# Mutating a minibinder against a FAS1 domain protein

The target is a FAS1 domain-containing protein from the Closterium peracerosum-strigosum-littorale complex, possibly one domain of the full protein: MALKNVSGRIMFSLLAFFTVCFSFRTASADATEAIALVQQIKHPFLSTFSQIFSKFVQSESELFSEPSTLLVPSNIGFEQIQWDAFTEDQQRRIFRLHVLQGRWELSDLLNAQPGSNFTTRDNGRLVTKVKKDRECYFQTYPPMKIPAPLNIPAAASTDRLIAHGVTFVFLPPNFLACPASEEICDK

The starting binder has 63 residues: MTVGQAIKEFGKEYEGDKEATFDELWEEFLDLLAENGLATTDEEYLELIRTAFKAVYYLEIRN

Structure prediction before any mutation:
């Protein structure tokens, strides 16, 4: 007889615990999928960005709660900038600029018309497809001097996420003046 | 000096024959890499370098 009341209180406590565990598991699942995506990037010349991604993945896991495309700059691209000269907040903005809304397969990117815009997760800033013969190039606004070719398609893939390798690093406007351009630092 | 830096500086500093073919400039660039201890026999890495160099050739050297 007393066990009926104890059973009811135990079931209520387990239900509350179960609800909290489901919420935590959902948030952990988003971060887990993003980490799994980056761990699939085995291409030796994309390793710099994979290390950078590991630094930010936990604090930026909400970027991957919706289907997304990661444009992974090559090690050659990182060799052209002074990554360590950026502040952590600047590095975080550069990271977000490489995450597109939507999961875009290679065929989606190749079939897009030149001038097509892809919204990034850096405050909705755009990355634009540029025509170059039959190749797929991307640039940011304002235009990069040299657009970045898509050169390592489908470097990693999960249900909701996909990664493609691009040659050069996208930078937000005015960032070029500090580490790779003097315009930002002077103005 | 790294390969990425060499590509960037080659595009900015090129003052040679504007009518040189891609293959001619590519061979010149490979010689530059070798002179700086950056030569490689890794075919996959060479193709990545070639892709980056081709972008510079078309967009900075040829206009």
């Amino acid at each position: 007889m007393a066990l009926k009341n104890v059973s009811g209180r135990i079931m209520f406590s387990l239900l509350a615990f179960f609800t909290v565990c489901f919420s935590f598991r959902t948030a952990s699942a988003d971060a887990t999928e993003a980490i799994a995506l980056v761990q699939q990037i085995k291409h030796p010349f994309l390793s710099t960005f994979s290390q950078i991604f590991s630094k930010f993945v936990q604090s930026e896991s909400e970027l991957f709660s919706e289907p997304s495309t990661l444009l992974v700059p090559s090690n050659i691209g990182f060799e052209q900038i002074q990554w360590d000269a950026f502040t952590e907040d600047q590095q975080r903005r550069i990271f977000r600029l490489h995450v597109l809304q939507g999961r875009w397969e290679l065929s989606d990117l190749l079939n897009a018309q030149p001038g097509s815009n892809f919204t990034t997760r850096d405050n909705g800033r755009l990355v634009t497809k540029v025509k170059k013969d039959r190749e797929c190039y991307f640039q940011t606004y304002p235009p990069m001097k040299i657009p970045a070719p898509l050169n390592i398609p489908a470097a990693a893939s999960t249900d909701r996420l996909i990664a493609h390798g691009v040659t050069f690093v996208f930078l937000p406007p005015n960032f070029l003046a500090c580490p790779a351009s003097e315009e930002i630092c002077d103005k | 000096m790294t390969v990425g830096q060499a590509i960037k500086e080659f595009g900015k500093e090129y003052e040679g024959d504007k009518e040189a073919t891609f293959d001619e400039l590519w061979e010149e660039f490979l010689d530059l890499l070798a002179e700086n201890g950056l030569a490689t026999t890794d075919e996959e890495y060479l193709e990545l370098i070639r892709t980056a160099f081709k972008a510079v050739y078309y967009l900075e050297i040829r206009n």

All structures and binding effects here are computed, and none has been measured.

The binder docks mainly through its third helix. Its Tyr45, Leu48, Ala52, Ala55, Val56 and Leu59 cover a nonpolar stretch of the target formed by Phe45, Ile76, Ile146, Pro147, Pro149, Ile152 and Phe168. Binder Lys54 and Glu60 form salt bridges with target Glu135 and Lys145, while the first helix meets target Glu79 and Gln80.

Each design mutates the reference, the best binder so far, and is compared with it.

## Design 1: Glu47Tyr + Glu60Gln

In which direction does Glu47Tyr + Glu60Gln shift affinity?

Prediction: Upward; affinity likely rises.

Both sites are in the third helix. Glu47 has no stable contact, while Tyr47 grazes target Asn151. Gln60 gives up the salt bridge to target Lys145 but still rests against it and also reaches Ile146. Binder Asp42 and Thr51 gain packing on target Phe45 and Asn151. Added packing may outweigh the lost charge pair, though neither mutation can be credited alone. Both carry forward into the new reference.

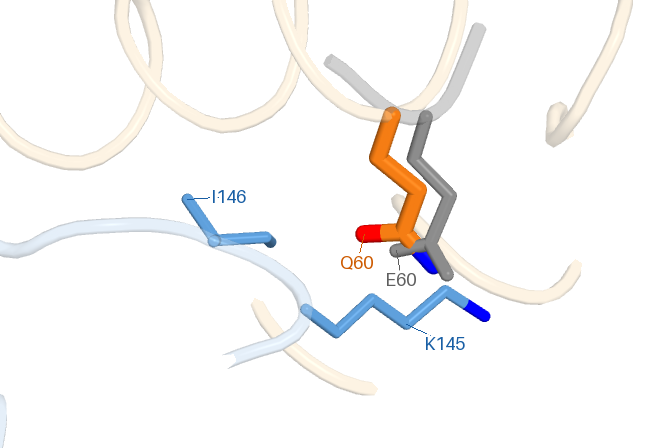
Glu60Gln beside target Lys145 and Ile146, with the old side chain gray, the new one orange and target residues blue. In every panel, a dashed line is a polar contact in that particular model; a bond that most other predictions lack is treated as absent in the text.

## Design 2: Glu15Asp

Would Glu15Asp tighten or loosen the grip on the target?

Prediction: Loosen it.

In the reference, Glu15 reaches from a binder loop to form a salt bridge with target Lys145. Aspartate keeps the charge but is one carbon shorter, apparently too short to hold that contact. Binder Leu59 also loses its packing on target Ile146. Glu15 stays.

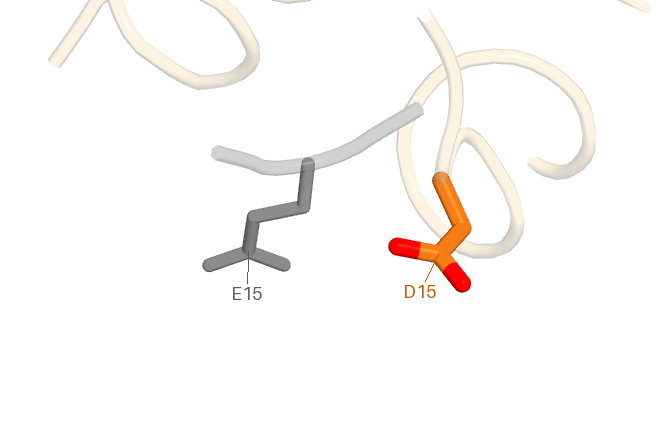
Glu15Asp, with the old binder laid onto the new pose and no target residue near enough to draw.

## Design 3: Lys8Leu + Glu44Phe

Does Lys8Leu + Glu44Phe damage binding?

Prediction: It does; binding suffers badly.

In the first helix, Leu8 still touches target Gln80 but cannot make lysine's hydrogen bond to its backbone. In the third, Glu44 only brushes target His43 and Pro44, whereas Phe44 lies against His43, Phe45 and Ile152. Binder Tyr47 settles against target Asn151, but Ala55 comes away from target Pro149 and Phe168. The lost bond or a shifted helix could be responsible. Neither mutation is kept.

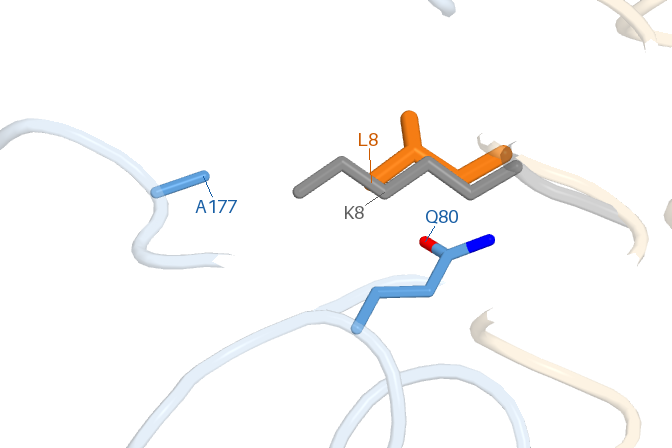
Lys8Leu near target Gln80 and Ala177.

## Design 4: Ala52Phe

How would binding shift if the binder took on Ala52Phe?

Prediction: It would likely weaken sharply.

Ala52 sits mid-interface in the third helix, against target Phe168. With phenylalanine, the binder has no reliable modelled placement, so new contacts cannot be read. The ring probably needs more room than this spot offers. The reference stands.

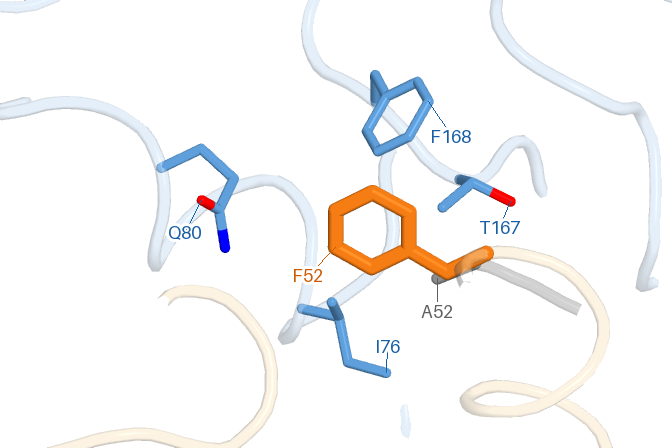
Ala52Phe among target Ile76, Gln80, Thr167 and Phe168.

## Design 5: Ala55Asp

What does Ala55Asp do to binding?

Prediction: It weakens binding greatly.

One turn along the helix, Ala55 nestles against target Pro149 and Phe168. The aspartate version gives no trustworthy docked structure. Burying a carboxylate against nonpolar rings would strip away its water without supplying a partner, a plausible cause. Ala55 stays.

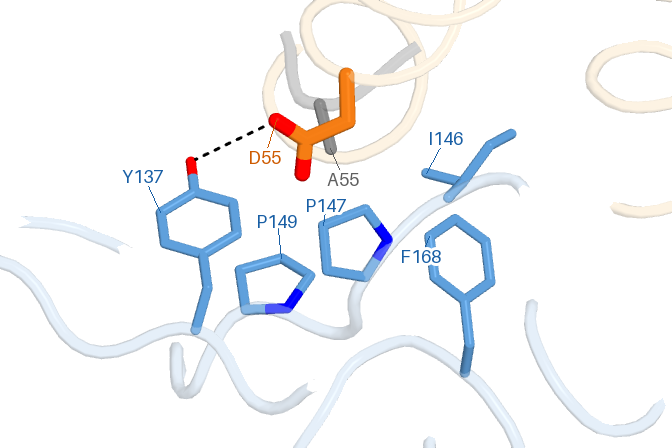
Ala55Asp with target Tyr137, Ile146, Pro147, Pro149 and Phe168.

## Design 6: Ile49Arg

Which way does Ile49Arg move affinity?

Prediction: Downward; affinity likely drops steeply.

Ile49, in the third helix, makes only light contact with target Ile76, yet arginine leaves the docking uncertain. So small a contact hardly explains the loss. A long, charged side chain may suit this nonpolar area poorly or disturb the binder's own packing. The mutation is dropped.

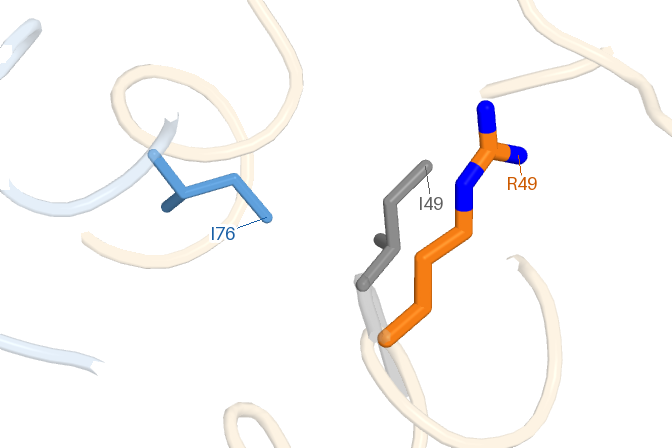
Ile49Arg next to target Ile76.

## Design 7: Ala52Ser

Would Ala52Ser make the grip tighter or looser?

Prediction: Tighter.

Alanine's contact with target Phe168 gives way to serine packing against Thr167 and hydrogen bonding to it. Binder Thr51 gains a hydrogen bond to target Asn151, and binder Val3 and Ile7 reach target Ile76. Binder Asp42, Thr51 and Ala55 release target Phe45, Pro149 and Phe168, respectively. Unlike phenylalanine, serine seems small enough to fit, and its hydroxyl finds a partner. This becomes the reference.

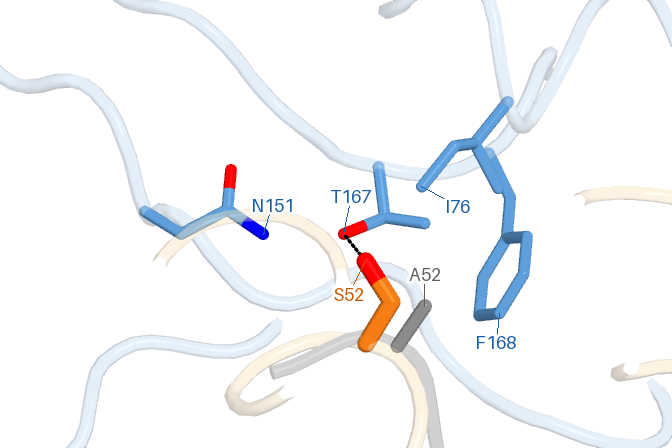
Ala52Ser among target Ile76, Asn151, Thr167 and Phe168.

## Design 8: Gln60Arg

Does Gln60Arg harm binding?

Prediction: It does; binding suffers.

Gln60 rests on target Lys145 and Ile146. Arginine keeps the Ile146 contact but brings a positive charge close to Lys145. Repulsion is the likely cost, and a new contact between binder Lys8 and target Cys185 does not make up for it. Gln60 stays.

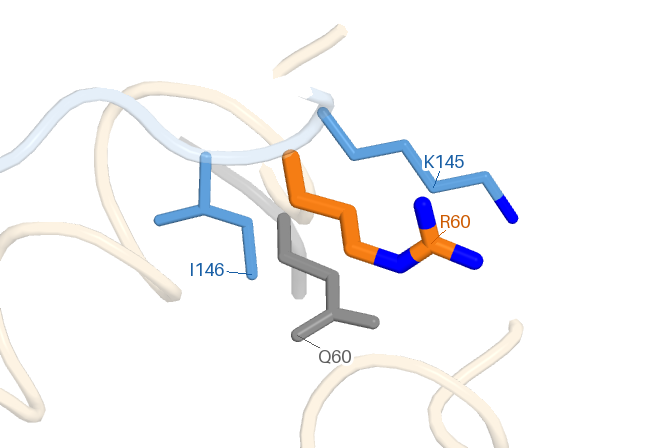
Gln60Arg beside target Lys145 and Ile146.

## Design 9: Leu59Trp

How would binding change with Leu59Trp?

Prediction: It would probably strengthen.

Near the end of the third helix, Leu59 touches target Tyr137, Ile146 and Pro147. Tryptophan keeps these and extends to the strand residues Val130 and Lys132, suggesting that its broad ring fills space leucine leaves open. Binder Tyr58 gains packing and a hydrogen bond with target Asp133, while target Ile76 gains contact with binder Ser52 and loses Val3. Trp59 joins the reference.

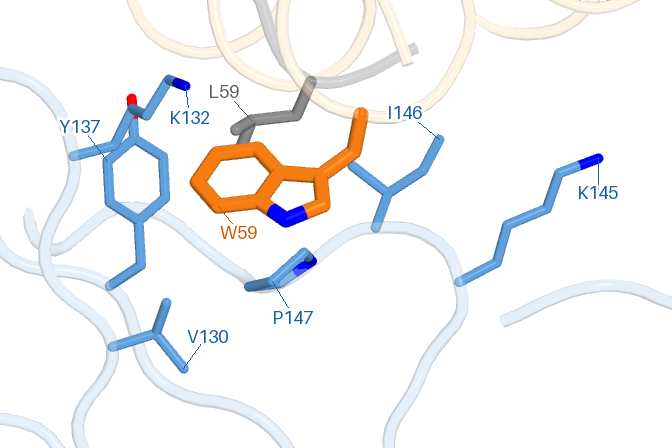
Leu59Trp with target Val130, Lys132, Tyr137, Lys145, Ile146 and Pro147.

## Design 10: Lys8Tyr + Tyr58Lys

What effect does Lys8Tyr + Tyr58Lys have on binding?

Prediction: It weakens binding.

Tyr8 lies against target Gln80 and Pro179 but lacks lysine's hydrogen bond to the Gln80 backbone. Lys58 keeps contact with target Lys132 and trades tyrosine's packing and hydrogen bond at Asp133 for salt bridges to Asp133 and Glu135. Binder Tyr47 and Lys54 lose packing on target Asn151 and Glu135.

As in design 3, replacing Lys8 accompanies a predicted loss, but a second mutation again clouds the cause. The reference is unchanged.

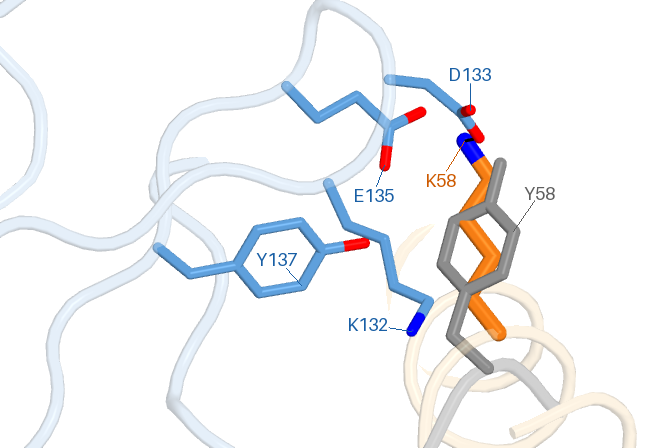
Tyr58Lys near target Lys132, Asp133, Glu135 and Tyr137.

## Design 11: Tyr58Ile

In which direction does Tyr58Ile shift affinity?

Prediction: Neither; affinity is likely about the same.

Isoleucine preserves tyrosine's packing on target Lys132 and Asp133 without the hydrogen bond. Binder Arg62 gains a salt bridge to Asp133 but also nears the like-charged Lys132, and binder Tyr47 leaves target Asn151. The hydrogen bond appears dispensable, or its loss is offset. Tyr58 stays.

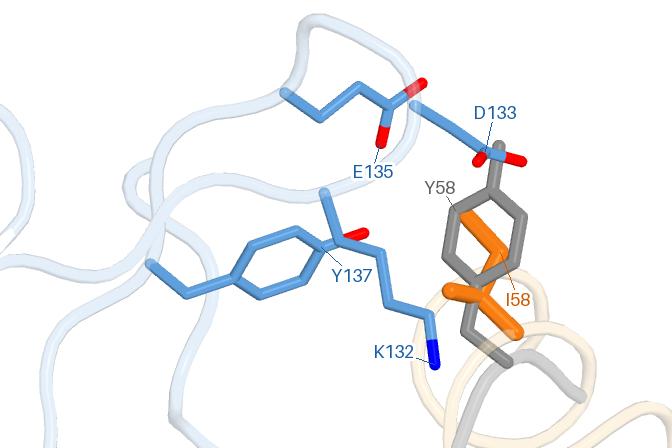
Tyr58Ile near target Lys132, Asp133, Glu135 and Tyr137.

## Design 12: Lys12Arg

Would Lys12Arg tighten or loosen the grip?

Prediction: Neither, most likely.

Lys12, in the first helix, has no lasting contact with the target. Arginine reaches target Ile184, touching it and hydrogen bonding to its backbone. That residue is near the chain's end, where flexibility may make a contact worth little. Lys12 stays.

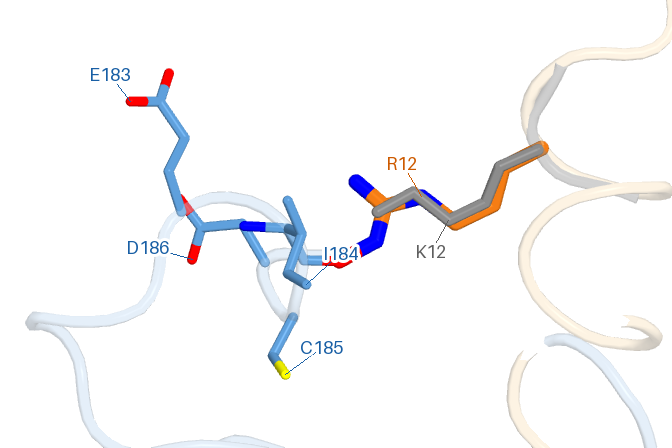
Lys12Arg near target Glu183, Ile184, Cys185 and Asp186.

## Design 13: Thr51Ser

Does Thr51Ser damage binding?

Prediction: It doesn't; binding is about the same.

Both side chains pack against target Asn151 and hydrogen bond to it from the third helix, so threonine's methyl group seems unnecessary. Binder Glu15 and Lys54 gain salt bridges to target Lys145 and Asp133, and binder Val3 touches target Ile76, without clear benefit. Thr51 stays.

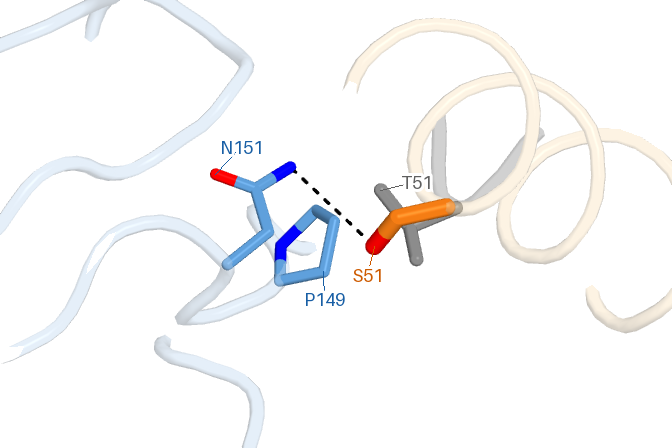
Thr51Ser beside target Pro149 and Asn151.

## Design 14: Trp59Glu

How would binding respond to Trp59Glu?

Prediction: It would likely weaken.

Glutamate retains tryptophan's contacts with target Ile146 and Pro147 but loses Val130, Lys132 and Tyr137. Binder Tyr58 also loses its packing on Lys132 and its hydrogen bond to Asp133, and binder Lys54 no longer packs against target Glu135. Together with leucine's result, this suggests the position rewards a large, mostly nonpolar surface. Trp59 stays.

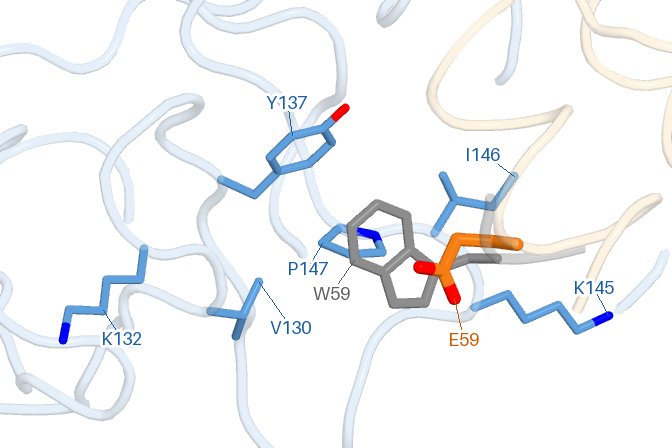
Trp59Glu with target Val130, Lys132, Tyr137, Lys145, Ile146 and Pro147.

## Design 15: Leu32Tyr

What does Leu32Tyr do to binding?

Prediction: Nothing notable; binding holds steady.

Position 32 is in the second helix, and neither residue there engages the target, which probably explains the tolerance. Elsewhere, binder Val3 touches target Ile76, and binder Glu44 hydrogen bonds to target His43 and touches Pro44, to little effect. The reference stands.

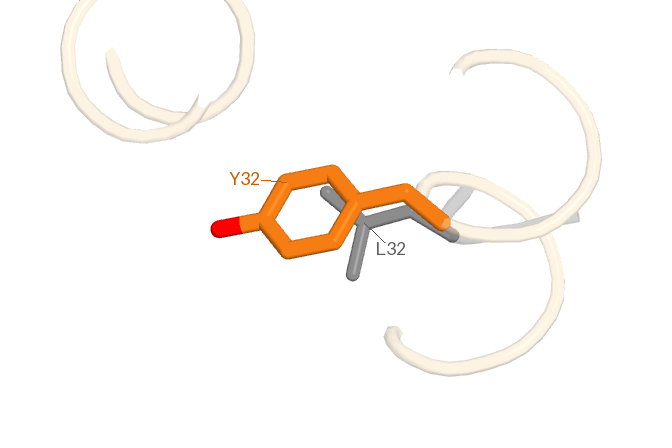
Leu32Tyr, with no target residue near enough to draw.

## Design 16: Glu44Lys

Which way does Glu44Lys move affinity?

Prediction: Neither way; affinity is likely little changed.

Early in the third helix, glutamate and lysine both lean on target His43. Since the charge can be reversed, this contact probably depends little on it. Glu44 stays.

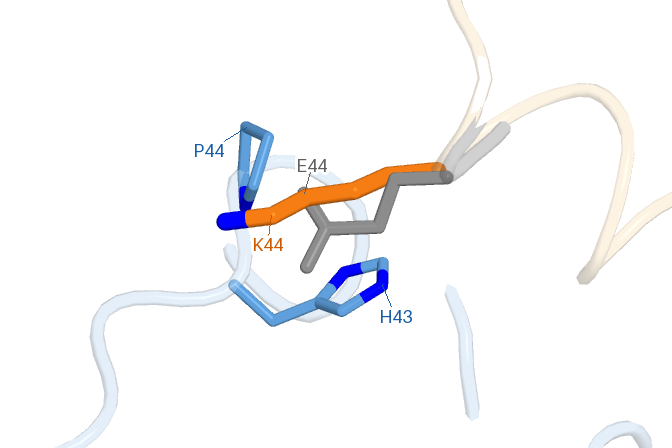
Glu44Lys beside target His43 and Pro44.

## The resulting binder

Design 9 is the best overall, carrying Glu47Tyr + Ala52Ser + Leu59Trp + Glu60Gln. It is predicted to bind far better than the starting binder, with a confidently modelled interface.

Its sequence: MTVGQAIKEFGKEYEGDKEATFDELWEEFLDLLAENGLATTDEEYLYLIRTSFKAVYYWQIRN

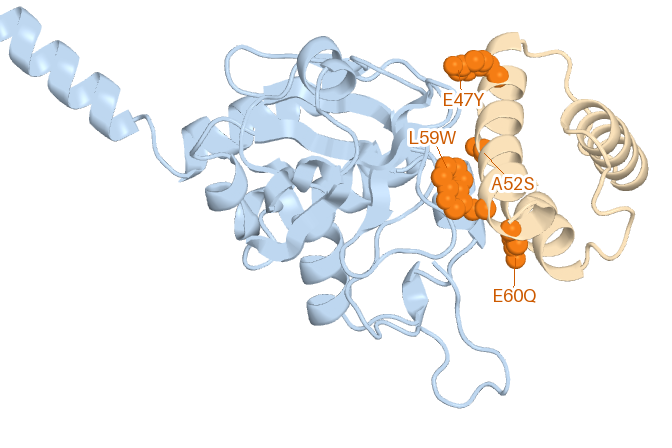
The whole final complex, with the target pale blue, the binder pale orange and side chains that differ from the start as orange spheres.

## What this target wants

The predictions favor a third helix that matches side-chain size to the target's surface. Binder Tyr45, Leu48 and Val56 supply nonpolar cover for target Phe45, Ile76, Ile152 and Ile146. The middle favors small residues: serine at 52 to bond with target Thr167, alanine at 55 against target Pro149, and threonine or serine at 51 for target Asn151. Position 59 favors a large aromatic ring spanning target Val130, Lys132, Tyr137, Ile146 and Pro147.

Around this core, the predictions support Tyr47 and neutral Gln60 as a pair, and glutamate over aspartate at 15. Keeping Lys8 against target Gln80 looks prudent, although it is never changed alone. Binder positions 12, 32, 44 and 58 tolerate the single substitutions tried.

The predictions argue against bulk at 52, acidic residues at 55 or 59, arginine at 49, and a positive charge at 60 beside target Lys145.